Biochemist: The target is EF0068, a bacterial protein whose sequence resembles the EIIA domains of sugar-uptake systems. The binder is a 91-residue minibinder. Residues are numbered along each sequence.

Target, EF0068: MFNLFKNKKQEGISITAPCSGRIIPISEVNDPIFSKKVLGEGFAVVPEGNKIYAPLTGRIEAVFPTKHAISIKSDADIEYLIHIGIDTVELEGKPFSIFVNAGEKVTTETLLAEVDFDQIKQAGKDPSVIVVFTKPEQVNEVILNSYTTIYGDSCGKIIL
Starting binder: GNEEIFRKIKEAGEFAKRERYKAILWVALKNFVEAKESGALSEEDLGELYEILVDAALSLAKDKEKIREIVRSSKDREDAAKRLAEYFKKH

Modelled complex:
Amino acid sequence: MFNLFKNKKQEGISITAPCSGRIIPISEVNDPIFSKKVLGEGFAVVPEGNKIYAPLTGRIEAVFPTKHAISIKSDADIEYLIHIGIDTVELEGKPFSIFVNAGEKVTTETLLAEVDFDQIKQAGKDPSVIVVFTKPEQVNEVILNSYTTIYGDSCGKIIL
Amino acid sequence: GNEEIFRKIKEAGEFAKRERYKAILWVALKNFVEAKESGALSEEDLGELYEILVDAALSLAKDKEKIREIVRSSKDREDAAKRLAEYFKKH
Repeated sequence: MFNLFKNKKQEGISITAPCSGRIIPISEVNDPIFSKKVLGEGFAVVPEGNKIYAPLTGRIEAVFPTKHAISIKSDADIEYLIHIGIDTVELEGKPFSIFVNAGEKVTTETLLAEVDFDQIKQAGKDPSVIVVFTKPEQVNEVILNSYTTIYGDSCGKIIL
Repeated sequence: GNEEIFRKIKEAGEFAKRERYKAILWVALKNFVEAKESGALSEEDLGELYEILVDAALSLAKDKEKIREIVRSSKDREDAAKRLAEYFKKH
């Protein structure tokens, strides 16, 4: 009874697509660290464009030196990581042009990065753009409402 | 639950070392700090995770002596993990 009352107040938070392409559930990502949810709940986009945007408005926590990953804390304190490709740390930043810095406020309309996905694919790497919600037990479910998307479009919601 | 939190931090730390992923080590360190602050894990479990994360940090850092300095000069495991996370955020 008490839990029903609390669940009525938690309607979920809408998320937008980080890039244009085909949305897949995190379980279909071809790397166990993601697909087994070791890092948390999430989803991915098989990219059809080259631009990366933030799924939730917030502030950049980190842009890692290899430029393949960006950590963001949303205005609602949702912690998440955008991880560009699989095993792309090995490319030492070459495919990535990052336009933001740690501490910077961003919206879902802020261009975070441009990515040379052809270079990633030519290196034999999976180009999937992965969004994982990295704070333990903060995000309990990701509900996806599209199978294809355009960057910045609503693509689902997260349940806390 | 508590076993899931322990397992996820451990697996992330071991993966970060094996695959040389600093960003994943950073995530594991932040989650360690949060687990300590919330009281979710026993001191024995925190000790095991701390050793795994420090070992990963030593493996991944370019300047290993800086890692040793952070560990030795920190007040406790929580302070050390916070400072290690800051190191890997920048390096």

What does the site look like?

Structural biologist: It is a mixed surface. Ile33, Val38, Leu39, Ala62 and Phe64 offer greasy contacts, while Asp31, Glu61, Glu79 and Asp87 bring negative charge. His68 and His83 sit among them, and a loop from Thr134 to Glu137 forms one edge. The binder covers this mainly with helix 2, helped by helix 1, the loop between them and helix 5. The structures and outcomes we discuss are all computed, not measured, and any predicted effect on binding may be mistaken.

Biochemist: Start in helix 2 with I24Y. Ile24 lies against the target's Leu39. What does a larger, aromatic side chain do?

Structural biologist: Predicted binding is essentially unchanged, so the baseline stays. Tyr24 still meets Leu39 and adds Ile33 and Phe34. Perhaps the extra contact is offset by the cost of fitting a bulkier, more polar group.

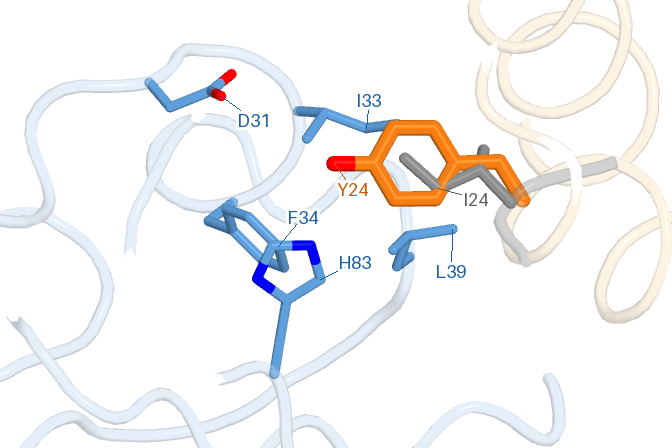
Close-up of I24Y, with the old side chain in gray, the new one in orange and target residues, including Ile33, Phe34 and Leu39, in blue. In every panel, a dashed line is a polar contact in that particular model; the text counts only contacts that most of the models share.

Biochemist: Next is Trp26, also in helix 2, which lies over the target's Glu61, Phe64 and Ser71. The variant is W26S.

Structural biologist: The calculation disfavors it, and the baseline is kept. The variant's complex isn't predicted confidently, so its contacts can't be read. The likely problem is size: serine is far too small to replace tryptophan's broad surface.

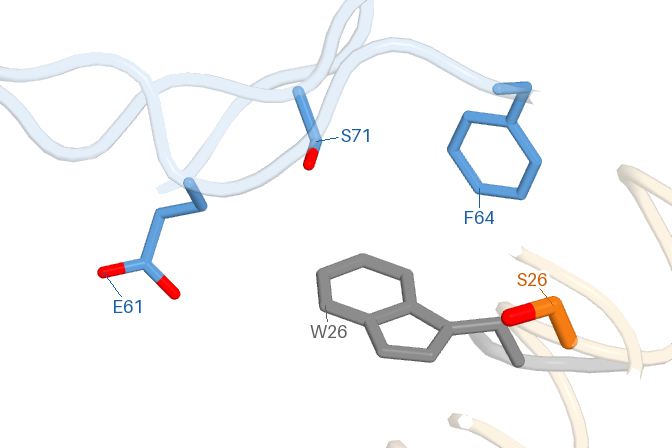
Close-up of W26S, with the target's Glu61, Phe64 and Ser71.

Biochemist: W26M keeps a sizeable, greasy side chain at that position, facing the same three target residues. How does it fare?

Structural biologist: Predicted binding is much weaker, and the baseline holds. Again there is no reliable complex to inspect. Since methionine is neither small nor polar, the missing aromatic ring is a plausible reason.

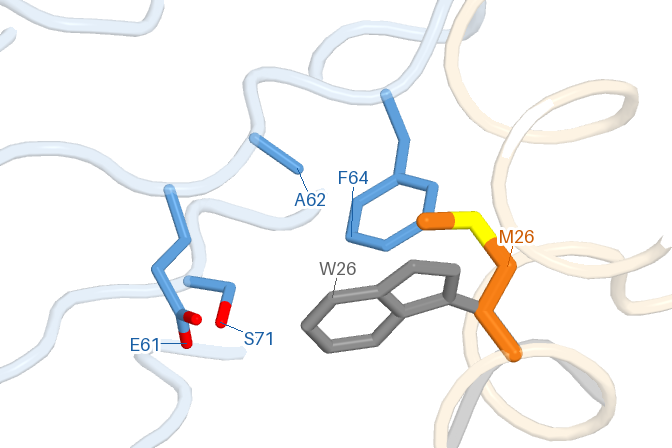
Close-up of W26M, laid onto the earlier design's pose, with the target's Glu61, Ala62, Phe64 and Ser71.

Biochemist: And W26F, which keeps a ring but a smaller one, in place of the tryptophan over Glu61, Phe64 and Ser71?

Structural biologist: That one is about level with the baseline, which is retained. Phe26 still covers Glu61 and Phe64, though the Ser71 contact is gone. An aromatic ring against Phe64 seems to be enough here.

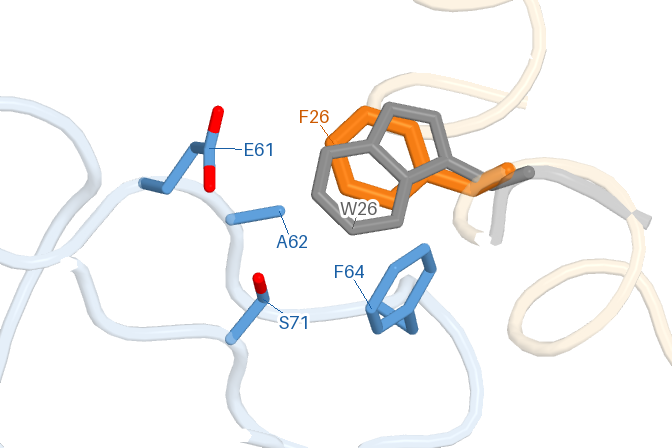
Close-up of W26F, with the target's Glu61, Ala62, Phe64 and Ser71.

Biochemist: One turn further along helix 2, Lys30 makes salt bridges with the target's Glu61 and Glu79. What about K30Y?

Structural biologist: Predicted binding is weaker, so Lys30 remains. The new complex is too uncertain to give contacts. Tyrosine carries no positive charge to answer the two glutamates, which probably accounts for the loss.

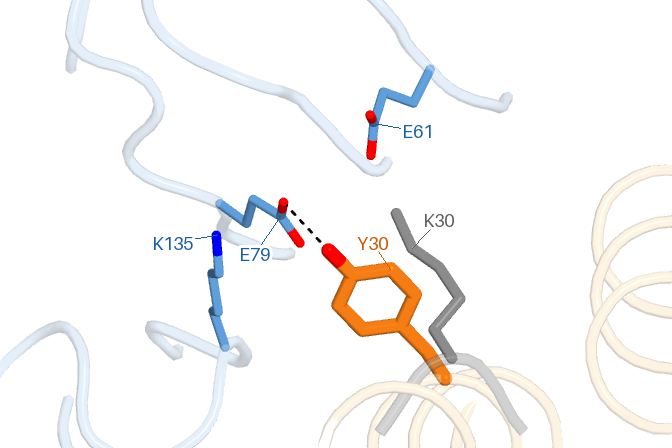
Close-up of K30Y, with the target's Glu61, Glu79 and Lys135.

Biochemist: K30L also takes away the lysine that pairs with Glu61 and Glu79, this time for a purely greasy side chain.

Structural biologist: It too is disfavored by the calculation, and the baseline stands. The predicted pose is again unreliable. Leucine can't pair with either glutamate, so the same inference about charge fits both substitutions.

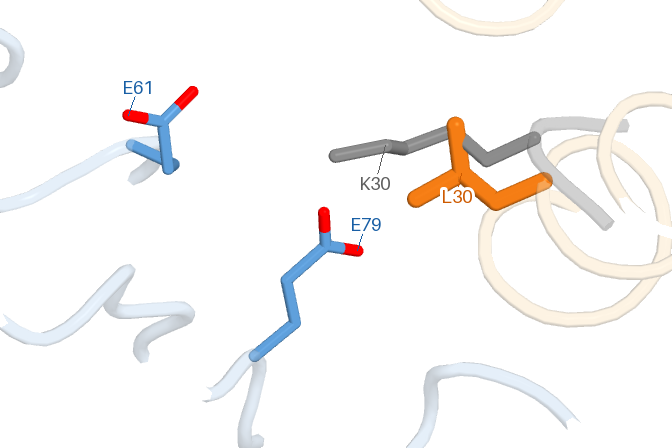
Close-up of K30L, with the target's Glu61 and Glu79.

Biochemist: Val27, on helix 2, rests against the target's Thr134. Does the slightly longer side chain of V27I matter?

Structural biologist: Not noticeably: the prediction puts it level with the baseline, which stays in place. Ile27 keeps Thr134 and also reaches Leu39. The change in size is small, and both side chains are greasy, so a small effect is reasonable.

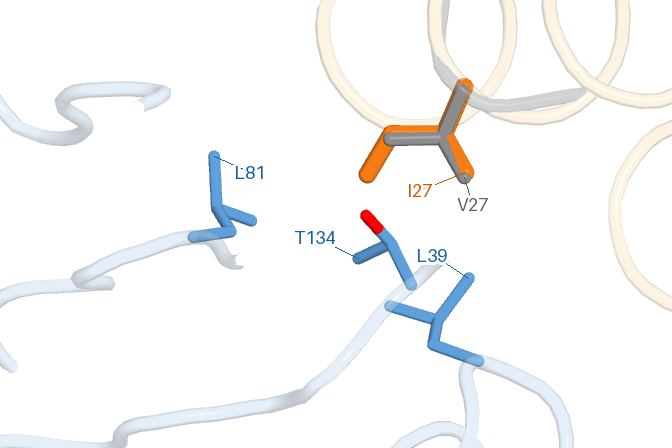
Close-up of V27I, with the target's Leu39, Leu81 and Thr134.

Biochemist: Move to helix 5, where Phe88 has only marginal contact with the target's Phe64. The variant is F88L.

Structural biologist: The calculation separates it from the baseline by next to nothing, and the baseline remains. Leu88 has the same marginal contact with Phe64. With so little interface at this position, there is little for the substitution to alter.

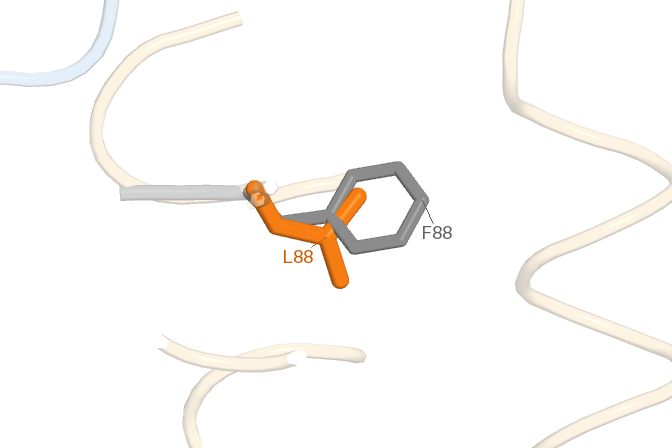
Close-up of F88L, where no target residue is close enough to be drawn.

Biochemist: Back to Ile24 and its contact with Leu39. I24V trims the side chain instead of enlarging it.

Structural biologist: Predicted binding holds steady, without a gain, so Ile24 is kept. Val24 touches both Ile33 and Leu39. It is still greasy, which probably suits these two neighbors despite its smaller size.

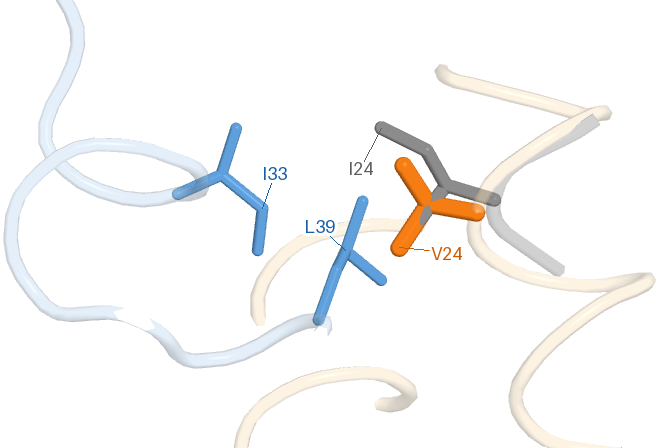
Close-up of I24V, with the target's Ile33 and Leu39.

Biochemist: W26N puts a small, polar amide where Trp26 covers Glu61, Phe64 and Ser71.

Structural biologist: It is predicted to bind more weakly, and the baseline is unchanged. No trustworthy set of contacts comes with it. Asparagine has neither the ring nor the greasy surface to cover Phe64, a reason consistent with the other substitutions here.

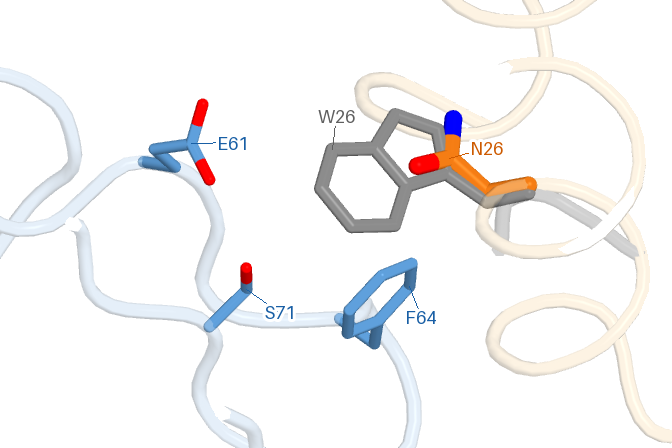
Close-up of W26N, laid onto the earlier design's pose, with the target's Glu61, Phe64 and Ser71.

Biochemist: Now the loop between helices 1 and 2. Tyr21 hydrogen-bonds to Asp87, both its side chain and its backbone, and lies against Val89. What happens with Y21D?

Structural biologist: Predicted binding is much stronger, and this variant becomes the baseline. Asp21 gives up the Asp87 bonds and instead hydrogen-bonds to the target's His68 and His83. An acidic group plausibly suits two histidines better than a tyrosine does. Elsewhere, the backbone hydrogen bond from Gly1 to Glu137 is lost.

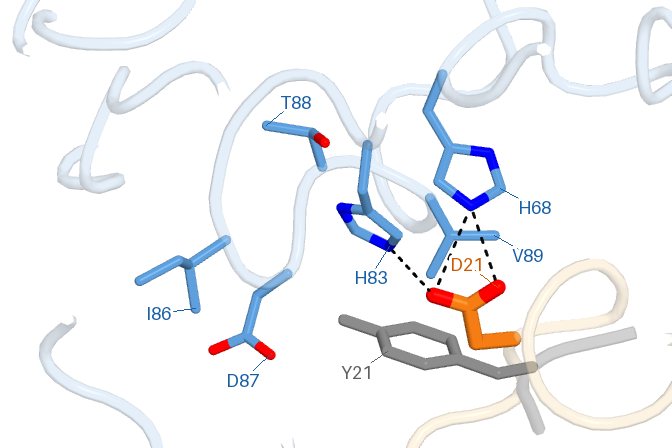
Close-up of Y21D, with target residues including His68, His83, Asp87 and Val89.

Biochemist: With Asp21 in place, take Asn31 in helix 2. Its side chain hydrogen-bonds to the backbone of Thr134 and touches Pro136. The variant is N31Q.

Structural biologist: The calculation favors it, so Gln31 is carried forward. It keeps both of those contacts and adds a hydrogen bond to the backbone of Leu39. Glutamine has the same amide on a longer side chain, and that extra reach may explain the gain.

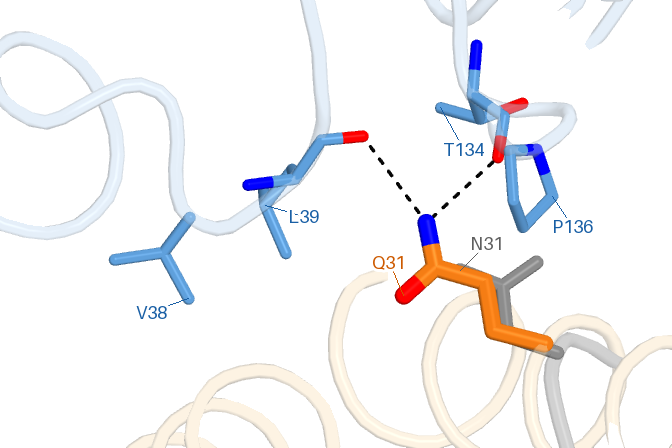
Close-up of N31Q, with the target's Val38, Leu39, Thr134 and Pro136.

Biochemist: K82L is in helix 5, where Lys82 has no lasting contact with the target.

Structural biologist: Predicted binding barely moves, and the baseline stays. Leu82 has no lasting contact either, so a neutral result is unsurprising.

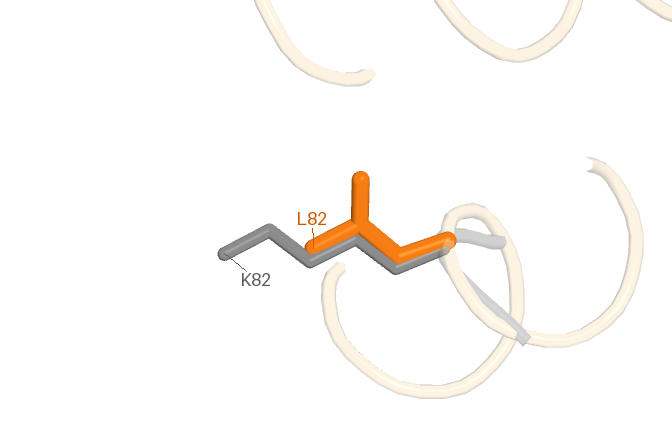
Close-up of K82L, where no target residue is close enough to be drawn.

Biochemist: A double variant, I24D/K90H. Ile24 sits against Leu39, while Lys90, in helix 5, is only marginally near Pro65.

Structural biologist: Together they are disfavored, and neither is kept. Asp24 lies against Ile33 and Leu39, and His90 remains marginal. A charged group is a poor match for two greasy residues, so I24D is the likelier culprit, but the pair was never separated.

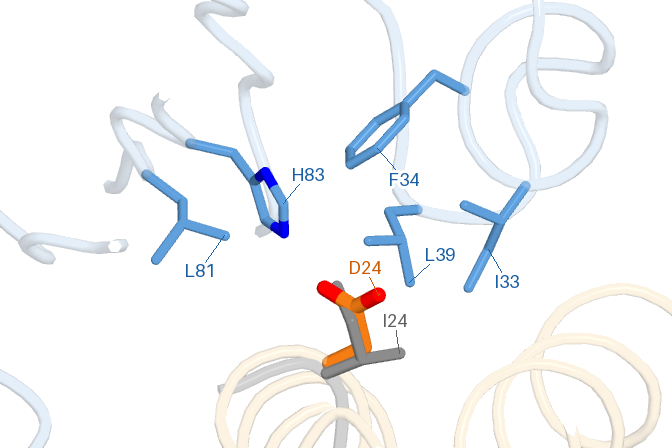
Close-up of I24D, with target residues including Ile33, Phe34, Leu39 and His83.

Biochemist: F88A cuts Phe88 down further. In the current baseline that residue is only marginally near Phe64 and Pro65.

Structural biologist: There is no meaningful change in predicted binding, so Phe88 stays. Ala88 is just as marginal, while neighboring Lys89 now touches Phe64. The ring seems to contribute little at this edge.

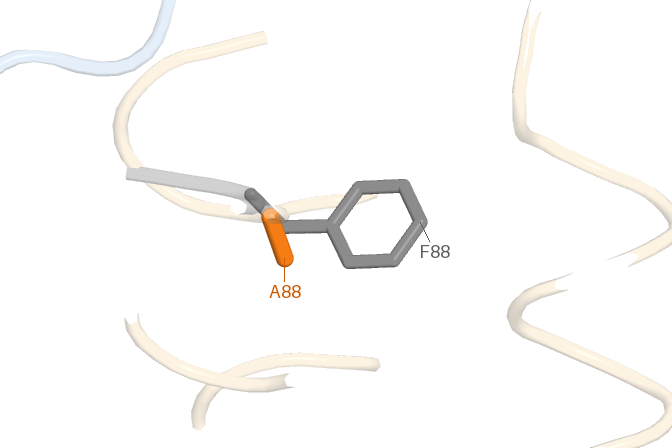
Close-up of F88A, where no target residue is close enough to be drawn.

Biochemist: Another pair, R18A/E19R, at the end of helix 1. Arg18 has no steady target contact, but Glu19 sits near Asp87, negative beside negative.

Structural biologist: Predicted binding is stronger, and the pair joins the baseline. Arg19 forms salt bridges with Asp31 and Asp87 and touches Ile33, while Ala18 still makes no steady contact. Replacing repulsion with attraction is a sensible explanation, though no variant tests E19R without R18A.

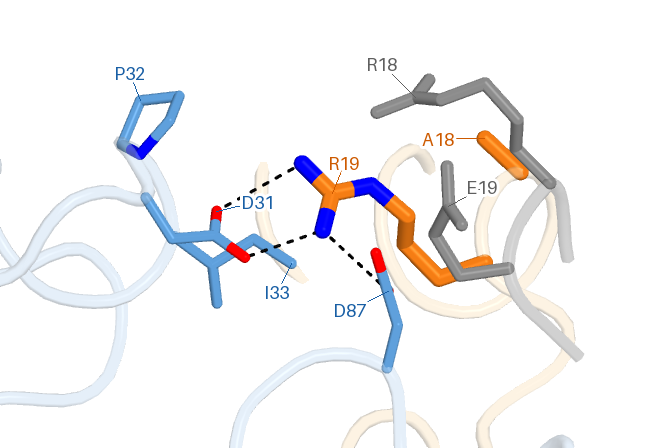
Close-up of E19R/R18A, with the target's Asp31, Pro32, Ile33 and Asp87.

Biochemist: Then R77E, in helix 5, reverses the charge of a residue with no steady target contact.

Structural biologist: The variant is favored by the calculation and replaces the baseline. Yet Glu77 doesn't steadily touch the target either, and the one contact change elsewhere is a loss, Glu11 against Val38. The contacts don't explain this gain.

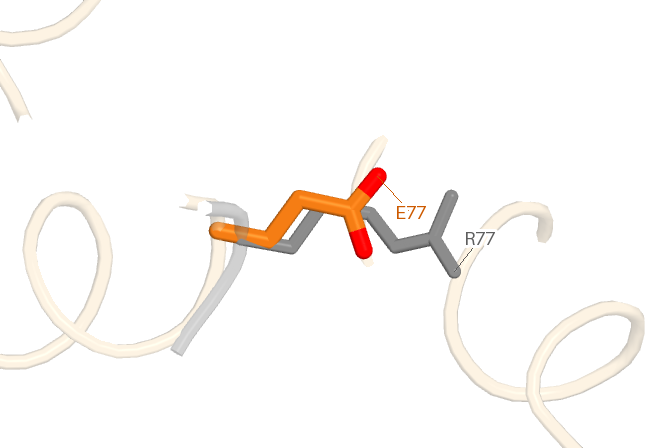
Close-up of R77E, where no target residue is close enough to be drawn.

Biochemist: So which design is best overall?

Structural biologist: This last one, carrying R18A, E19R, Y21D, N31Q and R77E. Its predicted binding is much stronger than the starting design's, and its modelled interface is confident.

Final binder: GNEEIFRKIKEAGEFAKARRDKAILWVALKQFVEAKESGALSEEDLGELYEILVDAALSLAKDKEKIREIVRSSKDEEDAAKRLAEYFKKH

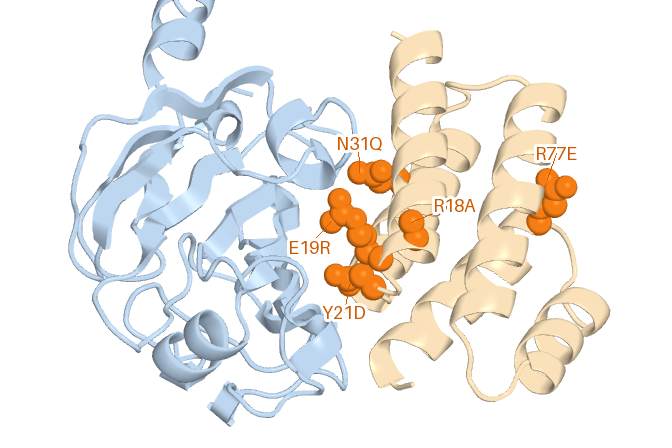
The whole final complex, with the target in pale blue, the binder in pale orange and the side chains that differ from the start as orange spheres.

Biochemist: What does this target want from a binder?

Structural biologist: The predictions favor a helix 2 that combines three kinds of side chain. Position 26 needs an aromatic ring over Phe64: Trp and Phe score alike, while Ser, Asn and Met all lose. Position 30 needs a positive charge facing Glu61 and Glu79, since neither Tyr nor Leu substitutes for Lys. Position 31 does best with Gln, which reaches the backbone of Leu39 and Thr134.

Biochemist: And around those?

Structural biologist: Position 21 favors Asp, beside His68 and His83. Position 19 probably wants Arg near Asp31 and Asp87, though that result is shared with R18A. Position 24 accepts Ile, Val or Tyr, and position 27 accepts Val or Ile.

Biochemist: What should be avoided?

Structural biologist: Avoid small or non-aromatic side chains at 26 and uncharged ones at 30. Negative charge near Asp87 is a poor bet, as is Asp at 24, although each of those lessons comes from a paired change. Positions 82 and 88 matter little in the substitutions tried. The benefit at 77 remains unexplained, so it offers no general rule.